# Substitutions in a minibinder against a ketopantoate reductase domain

The target was a ketopantoate reductase C-terminal domain-containing protein from Burkholderiales.

Target sequence: MLDAAGLPTTASEDIRRDLWVKLLGNACANPLSVLTQASTDRLLDDAHTRAAYAQLMGECLAIGKAAGLAIEIDIATRMAQSRALGTVKTSMLQDLEAGRALELDAILGAPLECAARLGVEAPLMRTVLALARLRATPAG

Starting binder sequence: SREEMLELVYEFFYLVYGDPLKAKVMALQIYSQFISEVGLEGASIESLKSYMKSFLEDLKKGASEEDKKIIEKLMKFFN

This is the structural model for those sequences.
């Protein structure tokens, strides 16, 4: 369909990089918000959870770099962009509050599969996934 | 439905990346961000298309003139 409409079948490397960087903040905010029940602004205003957020962001960027993306944006700049969203609750926190199933294997499992394929260590991401899974698991 | 919305953005990111795993990762990330912005009750194929056009419009602001043309073509995916 897209070929018939004259659209490109691939994007430029800069576009692929920019999309990756722009979107991987969700892997940082979603699981941390589930564990803390805090909005993104609170996660980034507390020095300790901000440090955890920064490490997760570093793991996300490392995966992108191993995938061949020319990532040059620093973590502090990317986190300031996320902070500017203010008090918006993540989708995963909204699901938790509504009693809905969480998309933990989708949101964190897929980046971790990518990390494993590329030989990238993502220990905090694995730890956060394990903790959030237990938090989301019904007793029984 | 969630499945229809995920399929739409998966197809888009598969066009962009040419890799099933990267496309899966990106589709799930954009869906999560979309729901965070519009809420579950606001989520539909139509609102997702509108969200993606706005998202890509914002991406254009930092892009080279050549990449702006490519992004404009990619936005047509959501027409």
């Amino acid at each position: 369909m897209l070929d018939a409409a004259g659209l490109p079948t691939t994007a430029s490397e800069d576009i692929r990089r920019d999309l990756w960087v722009k979107l991987l903040g969700n892997a940082c905010a979603n699981p941390l918000s589930v564990l803390t029940q805090a909005s993104t602004d609170r996660l980034l205003d507390d020095a300790h959870t901000r440090a955890a957020y920064a490490q997760l962001m570093g793991e996300c960027l490392a995966i992108g770099k191993a995938a061949g993306l020319a990532i040059e944006i620093d973590i502090a700049t990317r986190m300031a962009q996320s902070r500017a969203l203010g008090t918006v609750k993540t989708s995963m926190l909204q699901d938790l509050e509504a009693g809905r199933a969480l998309e933990l294997d989708a949101i964190l499992g897929a980046p971790l599969e990518c990390a494993a394929r590329l030989g990238v260590e993502a220990p905090l991401m694995r730890t956060v996934l394990a903790l959030a899974r237990l938090r989301a698991t019904p007793a029984g | 439905s969630r499945e229809e919305m995920l399929e739409l953005v998966y197809e888009f990111f598969y066009l962009v990346y040419g890799d099933p795993l990267k496309a899966k990762v990106m589709a799930l990330q954009i869906y999560s961000q979309f729901i965070s912005e519009v809420g579950l009750e606001g989520a539909s194929i139509e609102s997702l298309k509108s969200y993606m056009k706005s998202f890509l419009e914002d991406l254009k602001k930092g892009a080279s003139e050549e990449d702006k043309k490519i992004i404009e073509k990619l936005m047509k995916f959501f027409n």

All structures and changes in binding described here were computed, not measured.

## 1. V16R + L40Q

Once V16R + L40Q was introduced, the design became a far weaker predicted binder. In the parent sequence, V16 in helix 1 had rested against target L19 and hydrogen-bonded through its backbone to target R16, while loop residue L40 lay against target R100. The variant could not be placed reliably on the target. Putting an arginine beside a target arginine may have caused repulsion, but either substitution could have been responsible. Both were dropped.

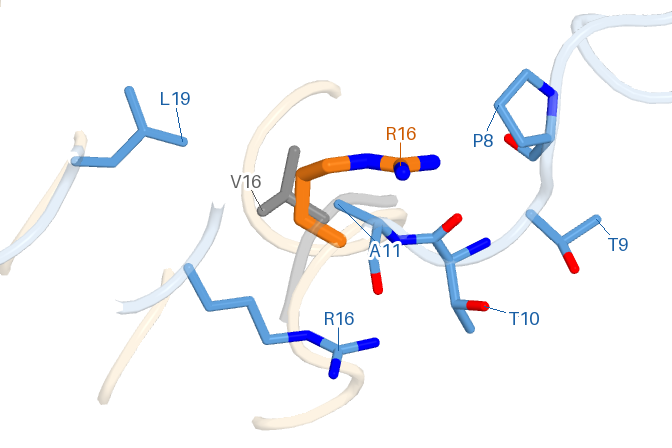
V16R, laid onto the earlier pose near target R16 and L19, with the old side chain gray, the new one orange and target residues blue. In every panel, a dashed line is a polar contact in that particular model; some don't hold up in repeat predictions, and the text doesn't count them.

## 2. L28Y + D67S

The L28Y + D67S variant was predicted to associate with the target more readily than the parent sequence. In helix 2, Y28 kept the leucine's contact with target A106. In helix 4, D67 had hydrogen-bonded to target S12 but sat close to the like-charged D14. Serine gave up that bond, removed the charge and stayed against target I15, while binder I70 gained target A11. Relief of repulsion was a plausible explanation, although the tyrosine may also have contributed. This variant became the parent sequence.

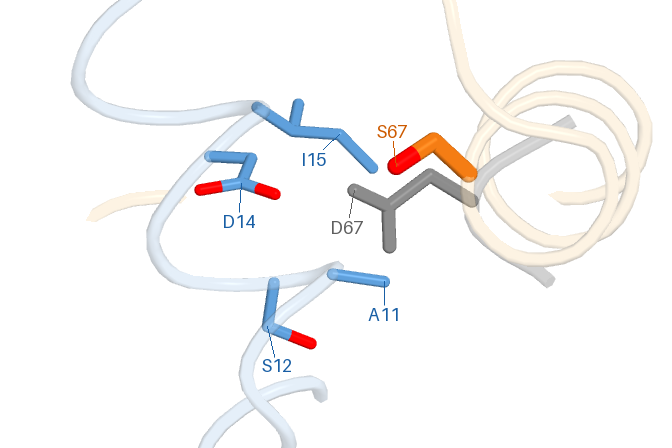
D67S beside target A11, S12, D14 and I15.

## 3. Q29T + L40V

Incorporating Q29T + L40V reduced the predicted affinity. Q29, in helix 2, had hydrogen-bonded to target N26 and the backbone of I107. Threonine lay against target L23 and L24 and made neither bond, probably because it was too short to take the glutamine's place. V40 lost the leucine's already faint contact with target R100. The missing hydrogen bonds seemed the likelier cost, and the pair was discarded.

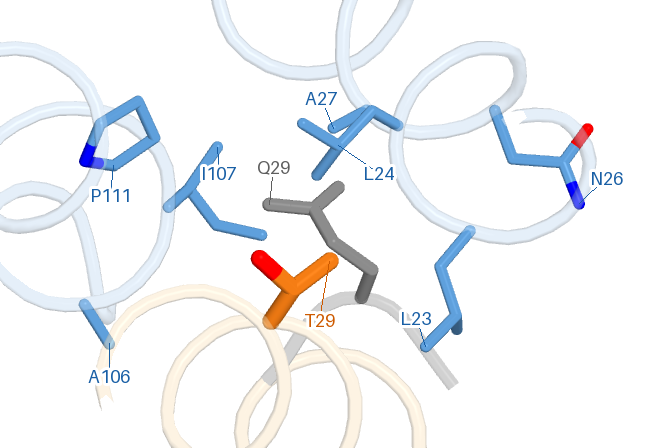
Q29T among target L23, L24, N26 and I107.

## 4. L15I

Following L15I, the modelled complex was about as stable as before. In helix 1, the leucine had leaned on target M1, whereas isoleucine only grazed M1 and A4. Binder Y17 picked up a contact with target W20. The exact shape of this hydrophobic side chain apparently mattered little, and leucine stayed.

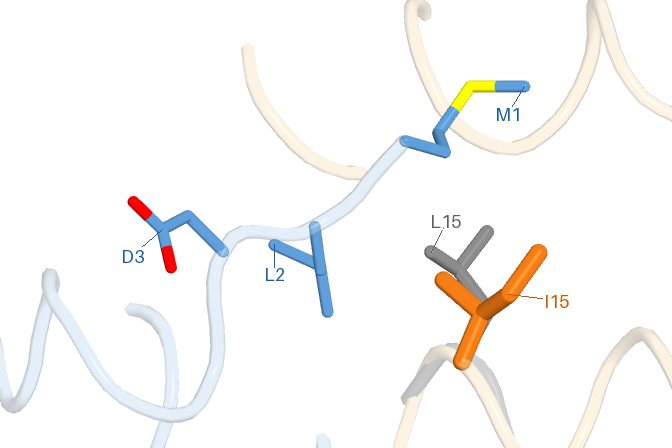
L15I next to target M1, L2 and D3.

## 5. S36A + F55W

It seemed from the prediction that S36A + F55W left affinity lower. Alanine in helix 2 still touched target S91 but lacked the hydroxyl with which S36 had bonded to its backbone. In helix 3, tryptophan met the same target residues as F55, namely L19, K22 and L23. The cost could have come from the lost bond or from a poorer fit of the larger ring. Neither substitution was kept.

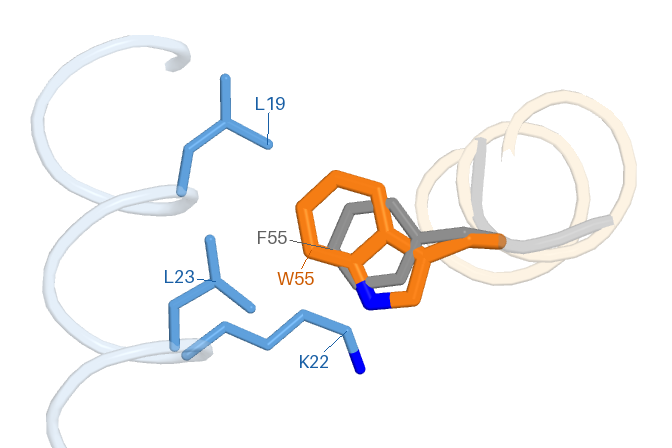
F55W with target L19, K22 and L23, the old binder laid onto the new pose.

## 6. S36Y + F55L

For predicted binding, S36Y + F55L was detrimental. Y36 exchanged the bond to target S91 for contacts with N30, T90 and M92 and hydrogen bonds to S33 and the M92 backbone. L55 retained target K22 but lost L19 and L23.

The binder also shifted. Its V25 left target A110 and P111, its L21 traded R117 for L118, and its R2 and K22 gained contacts with E103 and G68, respectively. The new interactions apparently could not repay the lost hydrophobic packing, and the parent sequence stood.

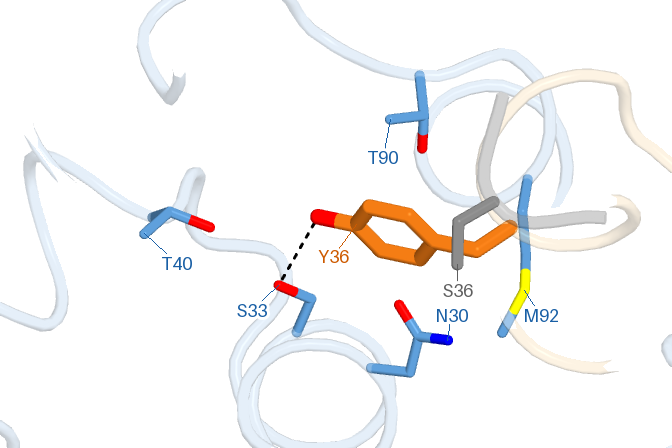
S36Y near target N30, S33, T90 and M92, the old binder laid onto the new pose.

## 7. I35D + I70W

With I35D + I70W in place, the design was neither a tighter nor a weaker predicted binder. I35, in helix 2, had made no lasting target contact, and aspartate brought a like charge near target E103. In helix 4, W70 kept target A11 and traded I15 for L7 and P8. Binder L74 moved in against target I15 as S67 left it. Broader packing may have offset the repulsion, or both effects may have been small. The pair was not adopted.

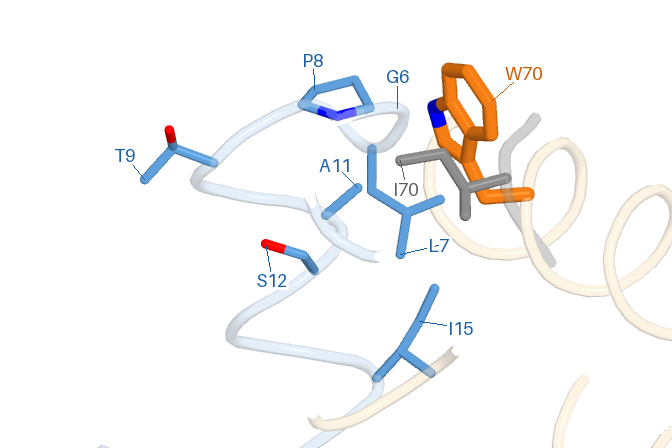
I70W beside target L7, P8, A11 and I15.

## 8. Y17D

The Y17D variant was predicted to associate far less readily than the parent sequence. Y17, in helix 1, had lain against target R16 and hydrogen-bonded to its backbone. Aspartate still touched R16 and even formed a salt bridge with it, but the backbone bond was gone. This single substitution suggested that charge pairing could not replace the tyrosine's ring and hydroxyl, so Y17 was retained.

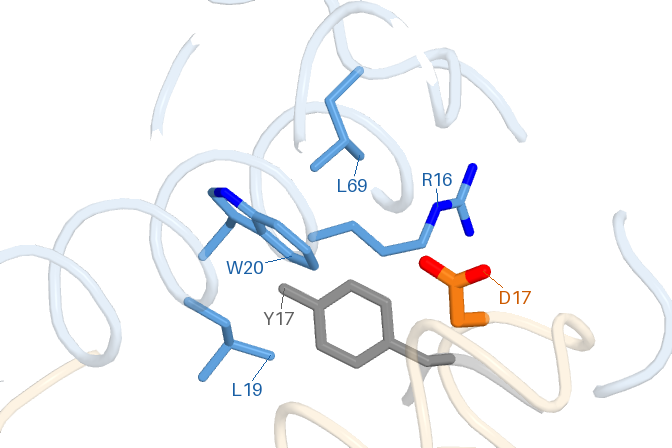
Y17D near target R16, L19 and W20.

## 9. D58L + I70G

Incorporating D58L + I70G did not appreciably alter the computed affinity. Leucine in helix 3 gave up the salt bridge from D58 to target K22. G70 only brushed target L7 and I15, where isoleucine had rested on A11 and I15, and S67 also lost I15. Other binder residues may have compensated: L74 reached target I15, L15 reached A5, and K73 bonded to the G6 backbone. The parent sequence was unchanged.

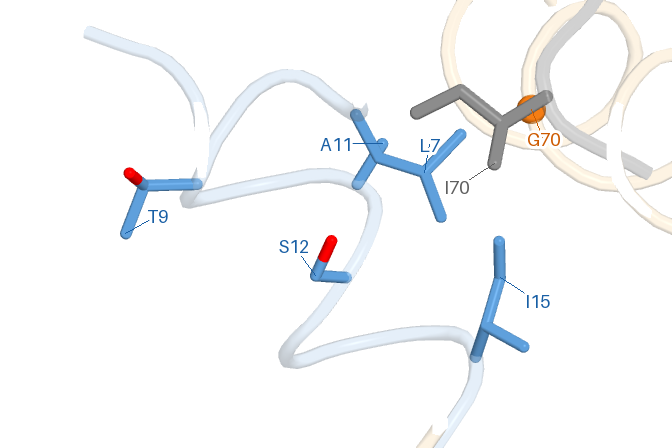
I70G near target L7, A11 and I15.

## 10. L56M

After L56M, the predicted stability of the complex was essentially the same. This helix 3 leucine had no persistent contact with the target, and the longer methionine only just reached target L19. So marginal a contact probably added little, and the substitution was set aside.

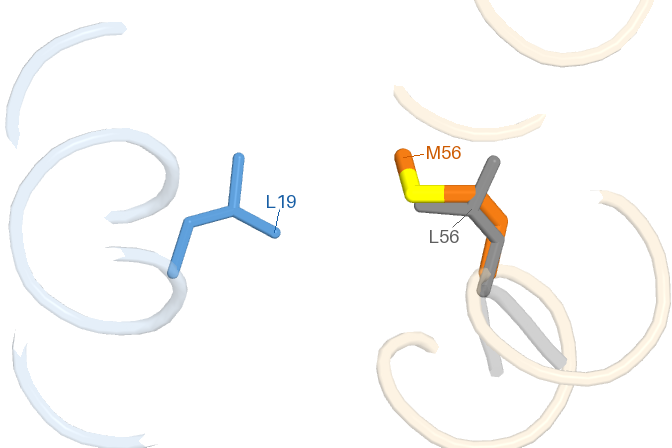
L56M and target L19.

## 11. R2S + Y17F

R2S + Y17F appeared to leave the modelled affinity lower. Serine at the start of helix 1 lost the salt bridge from R2 to target E103. F17 lay against target R16, L19 and L69 but had no hydroxyl to bond to the R16 backbone. An aromatic ring alone may have been insufficient, although the lost salt bridge could equally have explained the result. Both substitutions were rejected.

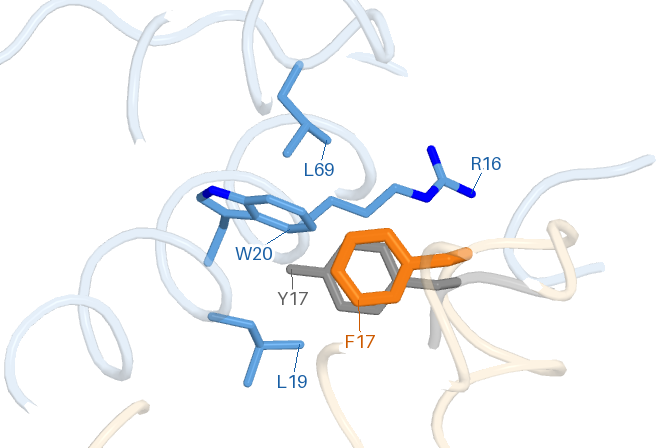
Y17F among target R16, L19, W20 and L69.

## 12. Y28F

For binding to the target, Y28F was predicted to be roughly neutral. Phenylalanine rested on target A106 just as tyrosine had. The hydroxyl therefore seemed dispensable here, with the contact depending on the nonpolar part of the side chain. Y28 remained in the parent sequence.

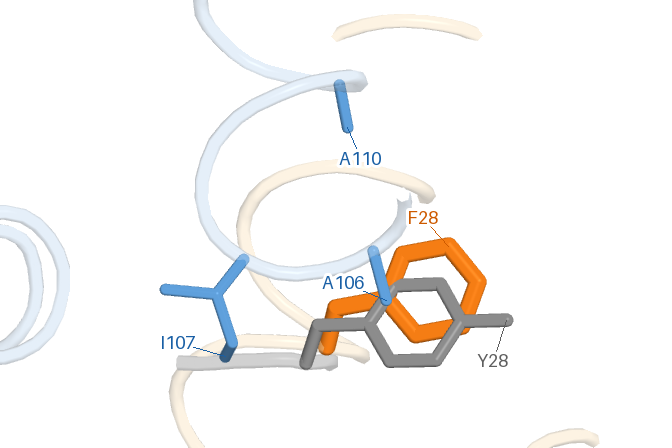
Y28F beside target A106, I107 and A110.

## 13. R2F + Y17H

Once R2F + Y17H was introduced, the design became a weaker binder in the prediction. F2 touched target E103 but could not pair with its charge, and H17 stayed against target R16 without bonding to its backbone. Binder Y28 gained a contact with target I107, and Q29 with N26 and A27, apparently to insufficient effect. The same polar interactions had disappeared in variant 11, and again their contributions could not be separated. The pair was dropped.

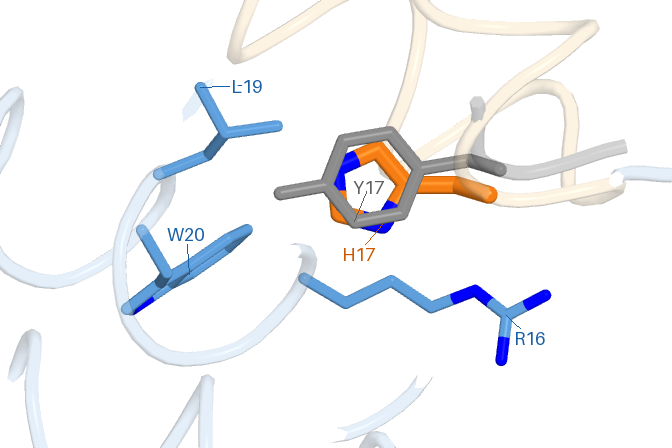
Y17H near target R16, L19 and W20.

## 14. L15W + L21Y

The L15W + L21Y variant was expected to associate about as readily as the parent sequence. Position 15 switched its contact from target M1 to L2. In helix 2, Y21 kept the leucine's contacts with target E113 and R117 but lost C114. Both sites seemed to accommodate an aromatic side chain with no net gain, and the leucines stayed.

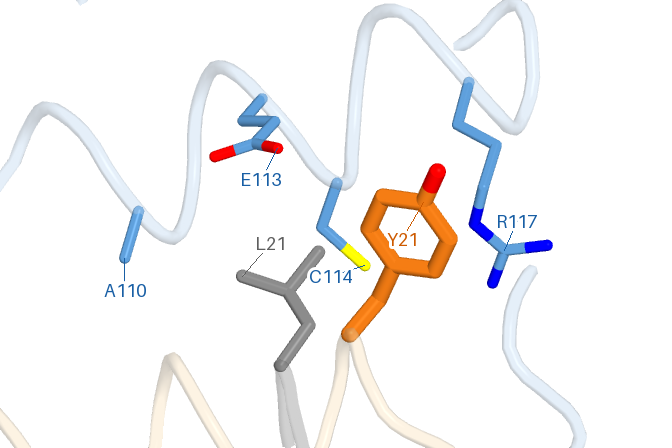
L21Y alongside target E113, C114 and R117.

## 15. K24F + L40K

Incorporating K24F + L40K lowered the predicted affinity. K24, in helix 2, had lightly touched target A110 and E113, whereas phenylalanine lay against C114 and R117. K40 contacted target E103 instead of R100, and binder R2 lost its salt bridge to E103, perhaps through competition between the positive charges.

Binder V25 also lost target A110. New contacts from binder L21 to target L118, K22 to L69 and Q33 to the L23 backbone apparently did not compensate. Neither substitution was carried forward.

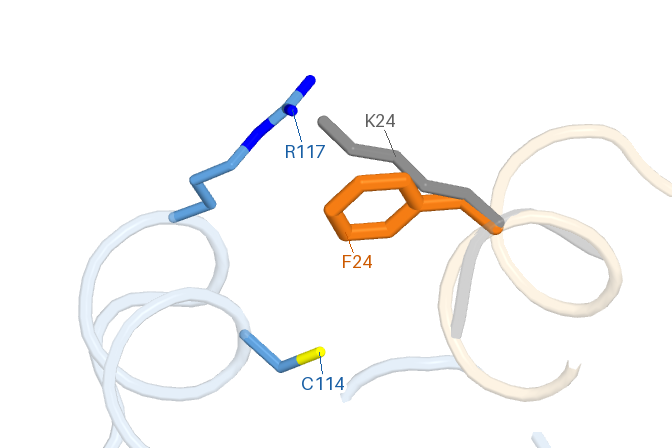
K24F by target C114 and R117, the old binder laid onto the new pose.

## 16. K22M

Following K22M, the complex was predicted to be more stable. The binder's lysine in helix 2 had contacted target A67, and methionine kept that contact while also settling against target W20. An uncharged, flexible side chain probably suited this nonpolar patch better, offering similar reach without a charge to bury. K22M was added to the parent sequence.

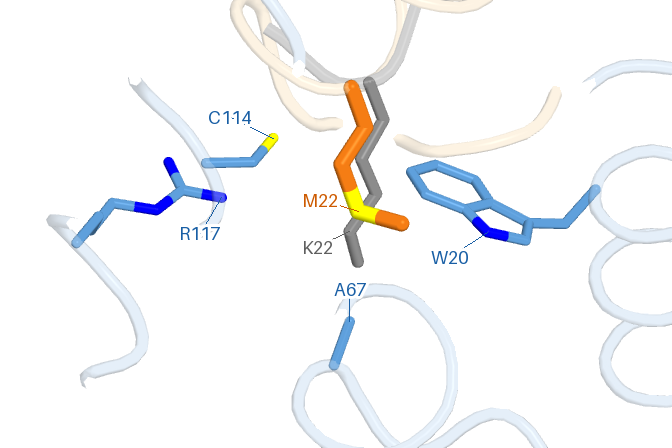
K22M with target W20 and A67.

## 17. K24I + F55Y

It seemed that K24I + F55Y left the computed affinity lower. In the new parent sequence, K24 lay against target A110 and formed a salt bridge with E113, and isoleucine lost both interactions. Y55 kept the phenylalanine's contacts with target L19, K22 and L23. Binder F13 lost target L19, while Y17 gained W20. The missing salt bridge was a plausible cause, though the added hydroxyl may also have disturbed packing around L19. The pair was discarded.

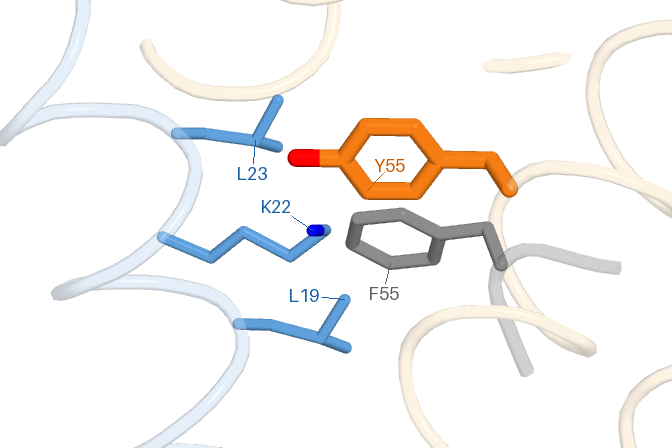
F55Y against target L19, K22 and L23.

## The final design and what the target favored

The best design was variant 16, carrying K22M + L28Y + D67S. It was predicted to bind far better than the starting design, with a confidently modelled interface.

Final binder sequence: SREEMLELVYEFFYLVYGDPLMAKVMAYQIYSQFISEVGLEGASIESLKSYMKSFLEDLKKGASEESKKIIEKLMKFFN

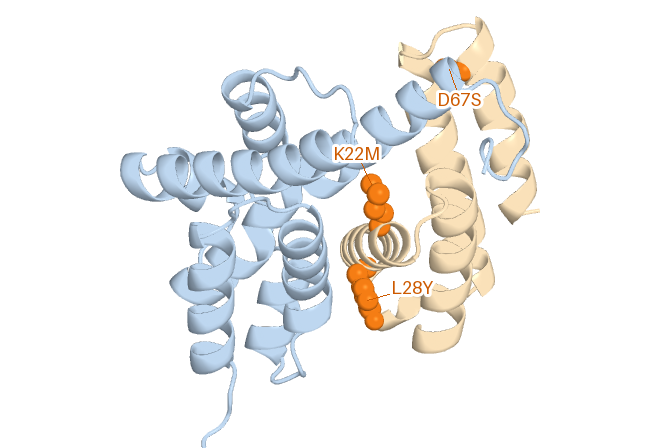
The final complex, with the target pale blue, the binder pale orange and side chains that differ from the start as orange spheres.

The predictions favored a hydrophobic center, with binder F13, M26, I30, F55 and L59 covering target L19 and L23, and M22, V25 and M26 meeting W20. Methionine outperformed lysine at position 22. Every variant that replaced F55 fared worse, though each carried a second substitution.

Around this center, the models favored tyrosine at 17, glutamine at 29 and serine at 36, bonding to the target backbone at R16, I107 and S91. They also favored positive residues at 2 and 24, opposite target E103 and E113, and a small neutral residue at 67, near target D14. Of these preferences, only that at position 17 was supported by a single substitution. Positions 15, 21, 28, 56 and 70 appeared more tolerant.

The predictions argued most strongly against aspartate at 17 and the V16R + L40Q pair. More generally, they discouraged placing like charges together or trading hydrogen bonds to the target backbone for extra contacts.